The target was a protein containing a nuclear receptor ligand-binding domain, from nematodes of the Strongyloidea. The site was a helical surface with an aromatic, nonpolar patch bordered by charged side chains, and the 82-residue minibinder met it with two helices. All structures and effects described here came from computation, and none from experiment.

Target sequence: MTSEHVVNLLEKEYQAIQMFVSSMPHIDEISENDIPKLLSRTVFAIMAVRHCYRMAETELVFECGSRVPLTGLPPPFVAFFRRVVEKAPAFKTVVDWEPQSYCALQAMQFFSGNTDSNLLDLHSKAAADHVQSKIVNALKDHCSTAQPNKLARIVEQVGI

Starting binder: SPNEDFKEMLKELVLEIKEFYKKAKKGNKKEKKEMKRLMKKIIKLLKKTGFTGDPYKFLSKLLKEEAGIDLSPEEIEKIVKN

Predicted complex (target, then binder):
């Protein structure tokens, strides 16, 4: 597999993430000019969540369905995807992988791009902060009472 | 951070371009073509993601810093546009 081929796969993943973001609840509260700014800061964090979700074994599964072991990747991509492969087992243990959790984790990554006071206008910044709080509360409600620190472990995993 | 991971990925891609460049300078037309295709894909990805405001200037700087390749932004633009 060539580096050109992997760059094409990343482009397809980016397009899928754009579609996901455009369909998120409350996305209309963010100005259209600010959505690309948030996405450009967070797309690779969102890709990491999506790859953790899709991995069934130690192989990466790209959006198009291509299955690639780490040994099949060209050198430029190995470090990033090794981190994904190494974190996925622990991440899968903590996350129940129901659709709500998967969608919430991606959305949480997207809105976490709201870290620079000058990146977004004041309305978009306030809206992004508010939506992020809603996502955290929804995850808290979703998490089992038998694992009271589950949310903190999920947040720690996605914050890398 | 994810942006730092992407920047490191770009540095490694530039090192791969360096190897194509060395062979292209020896007259290898296949490696020259592969270099052009990879540069074109990197520029497209940089434009699409909005990672930088000036993809040609960014790649020109990265080629100089990581690979010791002196290509101006204008020369890169010519290469990727054929």
């Amino acid at each position: 597999m060539t580096s050109e081929h992997v760059v094409n796969l990343l482009e397809k993943e980016y397009q899928a993430i754009q579609m996901f973001v455009s369909s998120m609840p409350h996305i209309d509260e963010i100005s259209e000019n600010d959505i690309p700014k948030l996405l450009s800061r967070t797309v690779f964090a969102i890709m990491a969540v999506r790859h953790c979700y899709r991995m069934a074994e130690t192989e990466l599964v790209f959006e198009c369905g291509s299955r690639v072991p780490l040994t099949g990747l060209p050198p430029p991509f190995v470090a990033f995807f090794r981190r994904v492969v190494e974190k996925a087992p622990a991440f899968k243990t903590v996350v129940d992988w129901e659709p709500q959790s998967y969608c919430a984790l991606q959305a949480m990554q997207f809105f976490s791009g709201n870290t620079d006071s000058n990146l977004l206008d004041l309305h978009s910044k306030a809206a992004a902060d508010h939506v992020q709080s809603k996502i955290v509360n929804a995850l808290k409600d979703h998490c089992s009472t038998a694992q009271p620190n589950k949310l903190a472990r999920i947040v720690e995993q996605v914050g890398i | 951070s994810p942006n730092e991971d992407f920047k490191e990925m770009l540095k490694e891609l530039v090192l791969e371009i360096k190897e194509f460049y060395k062979k292209a300078k020896k007259g290898n037309k296949k490696e020259k073509k592969e270099m052009k295709r990879l540069m074109k894909k990197i520029i497209k990805l940089l434009k699409k993601t909005g990672f930088t405001g000036d993809p040609y200037k960014f790649l020109s700087k990265l080629l100089k810093e990581e690979a010791g390749i002196d290509l101006s932004p204008e020369e890169i633009e010519k290469i990727v546009k054929n």

Each mutant was built on the best design so far, called the parent, and compared with it. All mutations were in the binder.

## Mutant 1: E12D

With E12D, predicted binding went down sharply. The binder's Glu12, in helix 1, had rested against target Pro76, and the mutant could not be placed reliably. Aspartate keeps the charge but is a methylene shorter, so it may have offered the proline ring too little nonpolar surface.

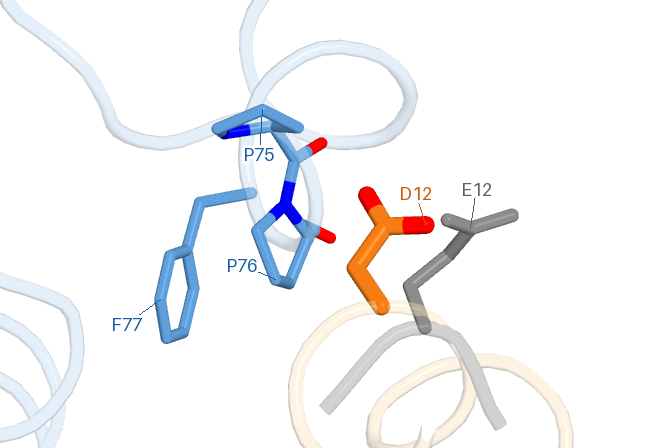
E12D laid onto the parent's pose near target Pro75, Pro76 and Phe77, with the old side chain gray, the new one orange and target residues blue. Dashes in these pictures mark polar contacts in a single prediction; the text goes by what most predictions agree on, which may be fewer bonds.

## Mutant 2: E12S/K44L

The E12S/K44L mutant's predicted affinity sank below the parent's, and its placement was uncertain. Serine shortened the side chain facing target Pro76, while leucine in helix 2 could not replace the salt bridge from binder Lys44 to target Glu11. Either change could have been responsible.

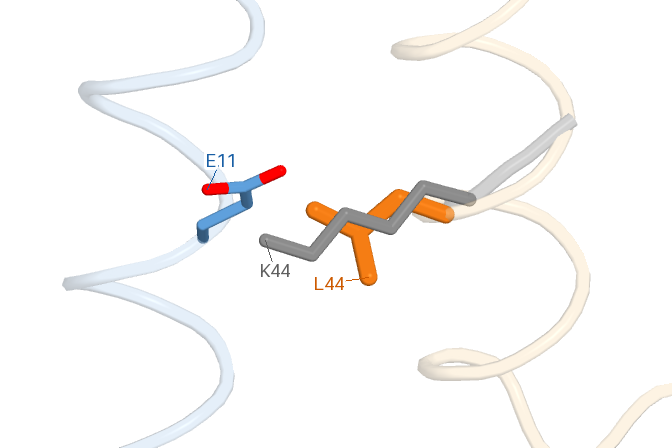
K44L beside target Glu11.

## Mutant 3: D5E/F6Y/L13M

Carrying D5E/F6Y/L13M, the modelled complex appeared far less stable, with no dependable binding position. In the parent, Asp5 had touched target Phe80 and paired with Arg83, Phe6 had met target Phe44, and Leu13 had covered target Pro76 and Phe77. The substitutions were all conservative, which suggested that helix 1 depended on a close fit somewhere among these positions.

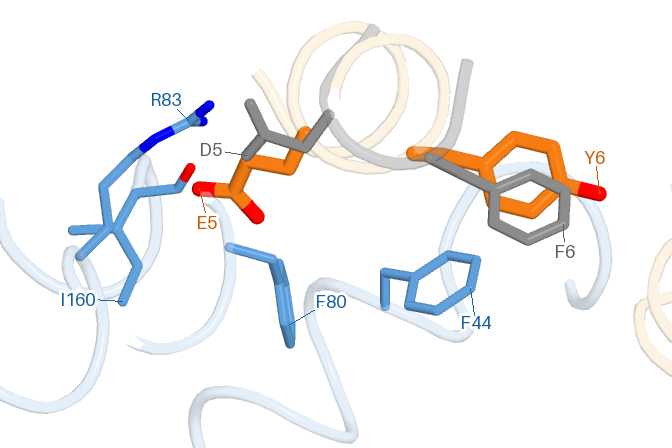
D5E and F6Y with target Phe44, Phe80, Arg83 and Ile160.

## Mutant 4: E12R/L13F/L45A

Predicted affinity for E12R/L13F/L45A fell steeply, and no trustworthy complex emerged. The mutations reversed a charge beside target Pro76, put a bulky ring against Pro76 and Phe77, and trimmed the leucine that had touched target Val7. Crowding on helix 1 and a gap under helix 2 were both plausible causes.

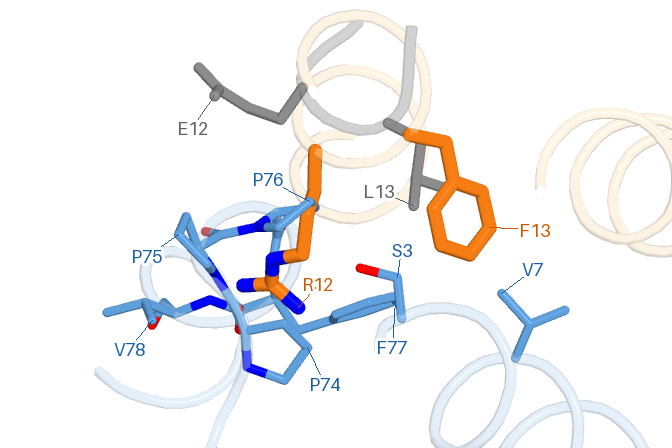
L13F and E12R laid onto the parent's pose, near target Val7, Pro76 and Phe77.

## Mutant 5: P2W/R37N/K44R

The P2W/R37N/K44R mutant gained a great deal of predicted affinity and became the parent. Binder Pro2 had reached only target Phe44 and Ala45, whereas tryptophan also spread over Ala48, Phe80, Arg83 and Val84. Binder Asn37 gave up the old salt bridge and only grazed target Glu4, while binder Arg44 kept the bridge to target Glu11. The broad indole ring was the likeliest source of the gain, though this mutant alone could not establish that.

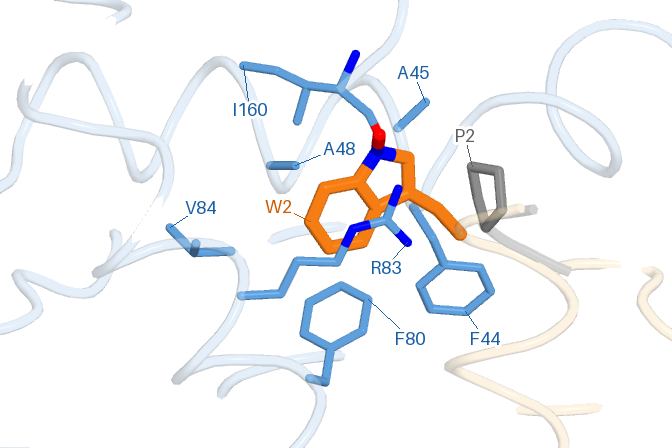
P2W among target Phe44, Ala45, Ala48, Phe80, Arg83 and Val84.

## Mutant 6: W2E

W2E reduced predicted binding. Glutamate still touched target Phe44, Ala45 and Phe80, but lost Ala48, Arg83 and Val84. This single mutation showed that the tryptophan contributed, presumably by filling a largely nonpolar hollow that suited a smaller, charged side chain poorly.

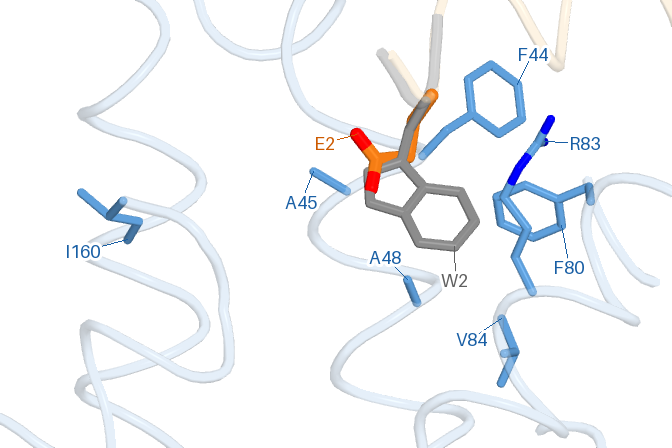
W2E with target Phe44, Ala45, Ala48, Phe80, Arg83 and Val84.

## Mutant 7: T49I

With T49I, computed binding went up, and the mutation was carried forward. Binder Thr49 in helix 2 had touched target Tyr14 and Phe44. Isoleucine kept both and added Ser40, while binder Leu45 gained contact with target Glu11. Replacing a hydroxyl with a larger hydrocarbon group probably suited the aromatic neighbours.

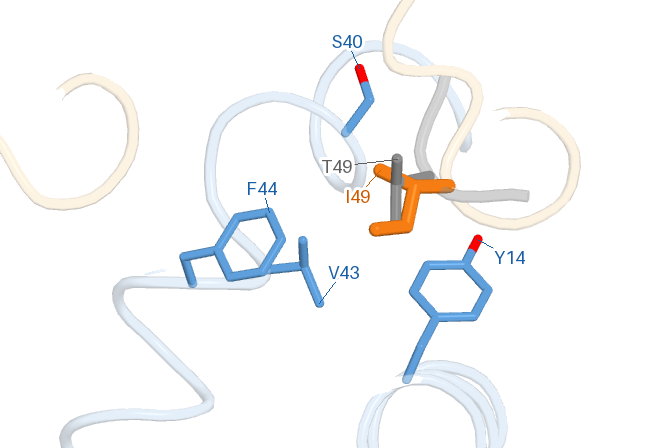
T49I beside target Tyr14, Ser40, Val43 and Phe44.

## Mutant 8: S1G/W2F/L45F

The S1G/W2F/L45F mutant's predicted affinity dropped far below the parent's. Binder Ser1 had only brushed target Arg83, so glycine had little to lose. Phenylalanine at position 2 made no lasting contact, forfeiting the hollow and a hydrogen bond to the backbone of target Ile160. Binder Phe45 added target Phe44, but binder Ile49 lost both that residue and Ser40. An aromatic ring at position 2 was not enough in this combination.

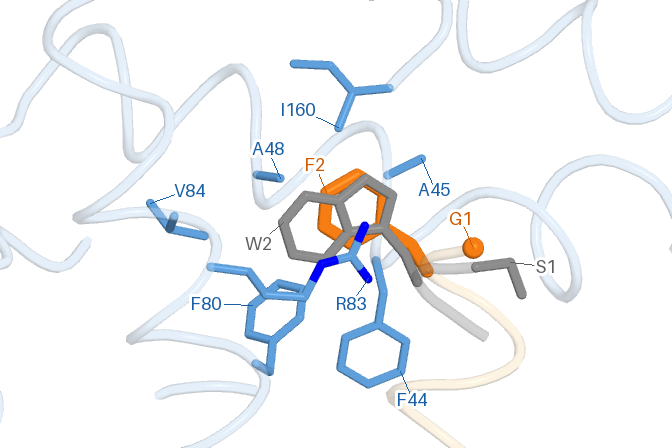
W2F and S1G near target Phe44, Phe80, Arg83 and Ile160.

## Mutant 9: W2E/M39L/I49T

Carrying W2E/M39L/I49T, the complex appeared much less stable in the model. Binder Glu2 again held only target Phe44, Ala45 and Phe80, and binder Thr49 traded target Ser40 for Val43. Position 39 stayed out of the interface. Glu2 and Thr49 had each been the poorer choice in a single-residue comparison, so their costs probably combined.

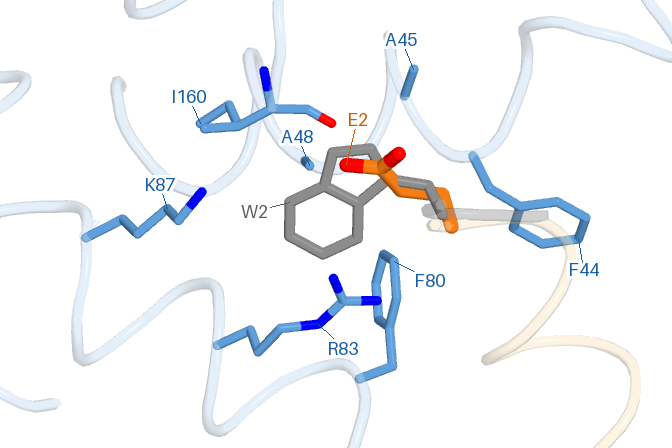
W2E with target Phe44, Ala45, Phe80, Arg83 and Lys87.

## Mutant 10: M9K

Predicted affinity for M9K went down heavily, and the binder's position became unreliable. Its Met9 had lain among target Leu10, Phe77 and Phe80. Lysine is similarly long and flexible, so the likely problem was burying a charge in this hydrophobic cluster.

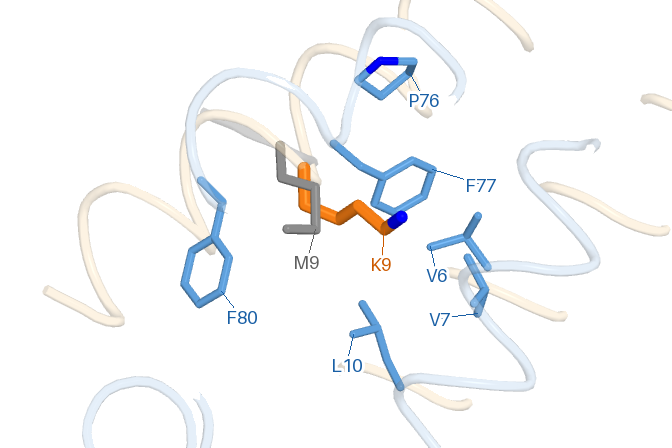
M9K laid onto the parent's pose among target Leu10, Phe77 and Phe80.

## Mutant 11: W2V/N3D/K41N

The W2V/N3D/K41N mutant lost much predicted affinity and could not be docked with any certainty. Valine was probably too small to stand in for binder Trp2. The other mutations disturbed hydrogen-bonding residues: binder Asn3 had bonded to the backbone of target Arg41, and binder Lys41 to target Asn8. Their shares of the loss could not be separated.

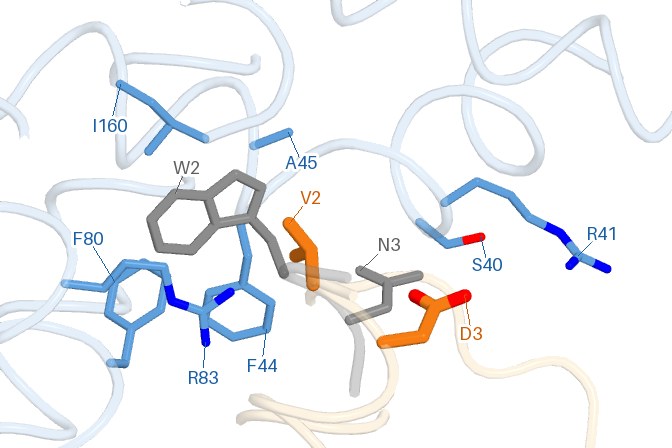
W2V and N3D near target Ser40, Arg41, Phe44 and Phe80.

## Mutant 12: L13V/R44G/I49M

L13V/R44G/I49M greatly reduced predicted binding. Binder Val13 still met target Pro76 and Phe77, and Met49 kept target Tyr14 and Phe44 while exchanging Ser40 for Val43. The clearest loss was the salt bridge to target Glu11, which binder Gly44 could not make. Glycine may also have loosened helix 2.

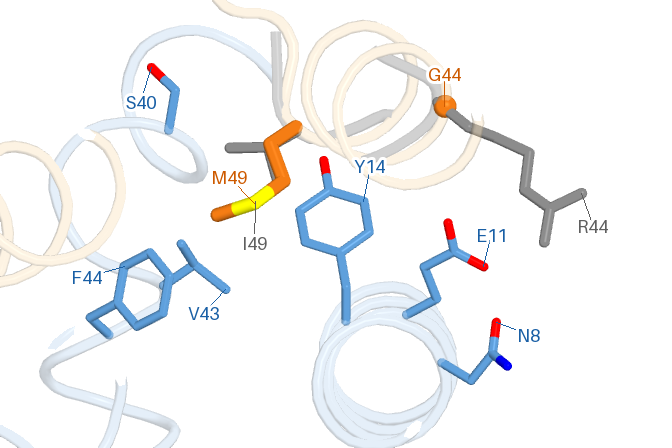
I49M and R44G with target Glu11, Tyr14, Val43 and Phe44.

## Mutant 13: F6Q/L13I

With F6Q/L13I, computed binding went down a long way, leaving no credible placement. Glutamine replaced the ring against target Phe44 with a polar amide, and isoleucine changed the branching of the side chain over target Pro76 and Phe77. Either could have spoiled the nonpolar face of helix 1.

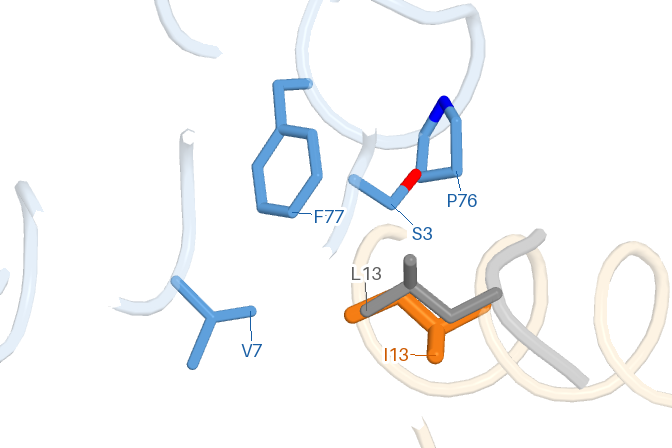
L13I near target Ser3, Val7, Pro76 and Phe77.

## Mutant 14: M9V/K41A

The M9V/K41A mutant's predicted affinity rose above the parent's, and both mutations were kept. Binder Val9 held target Phe77 and Phe80 but released Leu10, while binder Phe6 gained Leu10 and Phe80. Binder Ala41 retained target Val7, giving up Glu4 and the hydrogen bond to Asn8. Binder Asn3 now bonded to the backbone of target Ser40, a residue that binder Ile49 no longer touched. The smaller side chains may have let the helices settle better, but neither mutation was tested alone.

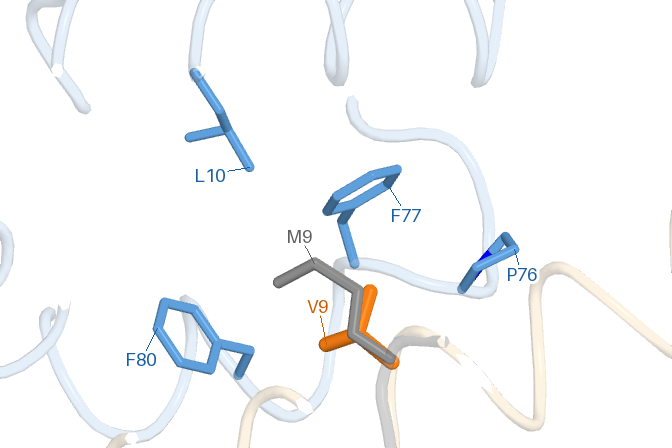
M9V with target Leu10, Pro76, Phe77 and Phe80.

## Mutant 15: W2V/N37T/K48T

Carrying W2V/N37T/K48T, the predicted complex appeared far less stable. Binder Val2 had no persistent hold on the hollow. Binder Thr48 kept its contact and backbone hydrogen bond with target Tyr14 but lost the lysine's salt bridge to Glu11. New interactions, from binder Thr37 to target Glu4 and a salt bridge from binder Glu8 to target Arg83, evidently did not compensate.

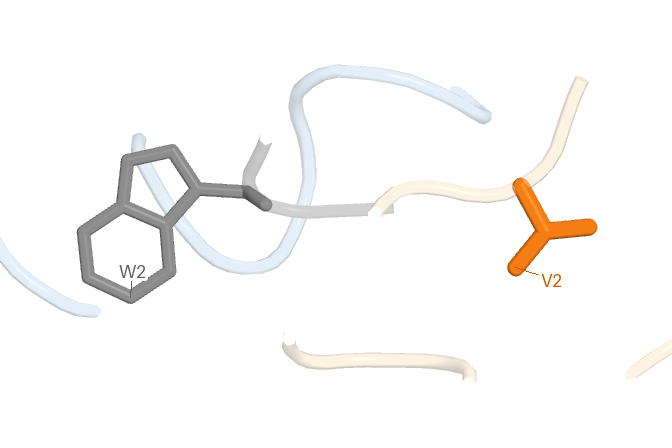
W2V with the old binder laid onto the new pose, and no target residue close enough to draw.

## Mutant 16: I49L

Predicted affinity for I49L stayed about the same, and the parent was retained. Binder Ile49 had touched target Tyr14, Val43 and Phe44. Leucine kept only Phe44 but gained a backbone hydrogen bond with Ser40. These changes may have balanced, suggesting some freedom in side-chain shape here.

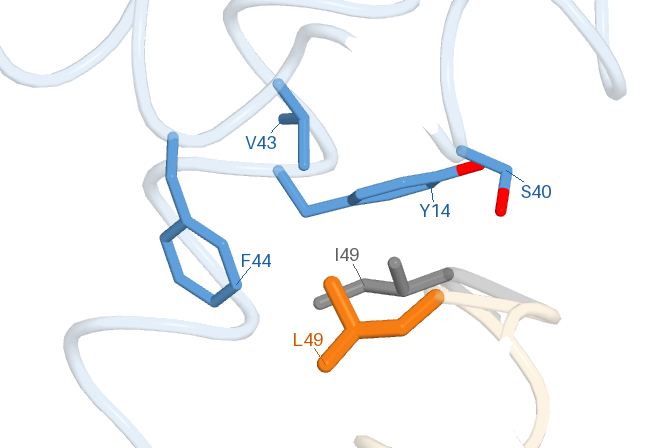
I49L beside target Tyr14, Ser40, Val43 and Phe44.

## Mutant 17: N3K/E12L

The N3K/E12L mutant roughly kept its predicted affinity and was not adopted. Binder Lys3 exchanged the hydrogen bond to the backbone of target Ser40 for contact with Phe44, and binder Leu12 still rested on target Pro76. Unless the mutations offset each other, position 12 seemed to need suitable nonpolar surface more than a negative charge.

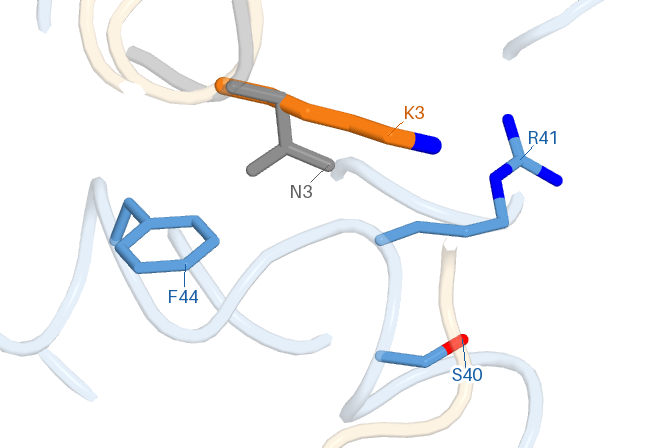
N3K near target Ser40, Arg41 and Phe44.

## Mutant 18: W2V/K48F/I49V

W2V/K48F/I49V cut predicted binding severely, and the binder shifted on the target. Its Val2 left the hollow for target Arg41 and Thr42. Binder Phe48 lay against target Leu10, Glu11, Tyr14 and Met47 without the salt bridge, while Val49 only skimmed target Ser40. Binder Phe6 also lost target Leu10 and Phe80. The new aromatic contacts apparently could not make up for the displaced anchors.

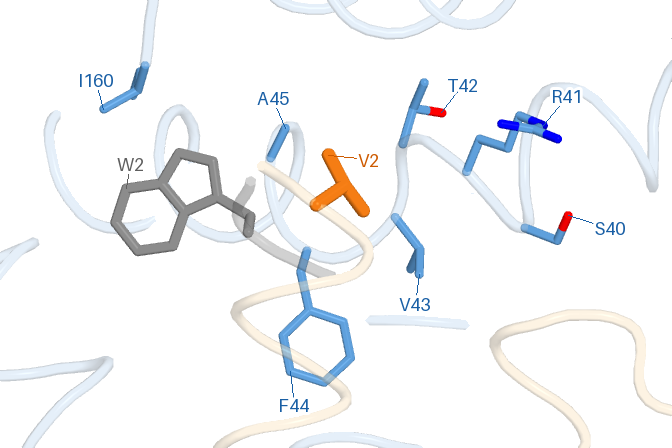
W2V with target Ser40, Arg41, Thr42, Phe44 and Ala45.

## The final design and what the target favored

The best design was mutant 14, which carried P2W/M9V/R37N/K41A/K44R/T49I relative to the start. It had a confidently modelled interface and was predicted to bind far better than the starting binder.

Final binder: SWNEDFKEVLKELVLEIKEFYKKAKKGNKKEKKEMKNLMKAIIRLLKKIGFTGDPYKFLSKLLKEEAGIDLSPEEIEKIVKN

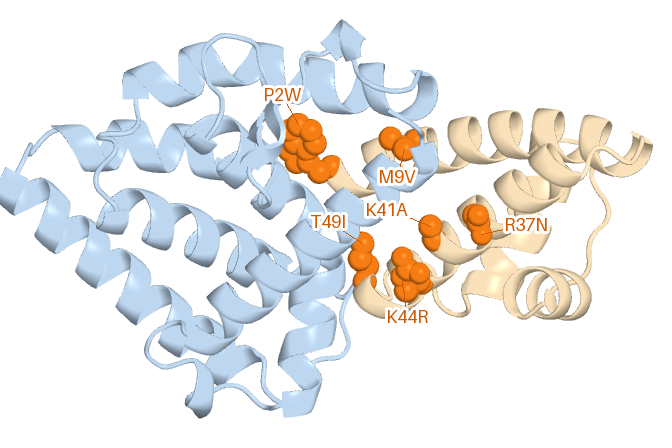
The final complex, with the target pale blue, the binder pale orange and side chains that differ from the start as orange spheres.

On helix 1, the predictions favored tryptophan at position 2, filling the hollow formed by target Phe44, Ala45, Ala48, Phe80, Arg83, Val84 and Lys87. Behind it they favored a nonpolar face of binder Phe6, Val9 and Leu13 against target Leu10, Phe44, Pro76, Phe77 and Phe80. Binder Asp5 paired with target Arg83 at the edge, and glutamate or leucine at position 12 covered target Pro76.

On helix 2, they favored positive side chains at positions 44 and 48 for target Glu11, binder Leu45 over target Val7 and Leu10, and isoleucine or leucine at position 49 beside target Phe44. The long, charged side chains at binder positions 37 and 41 appeared dispensable.

The clearest things to avoid, each tested alone, were glutamate at position 2, lysine at 9, aspartate at 12 and threonine at 49. Every mutant that replaced binder Phe6 or Leu13, put valine or phenylalanine at position 2, or removed a salt bridge to target Glu11 was also predicted to bind worse, although those changes always came with others.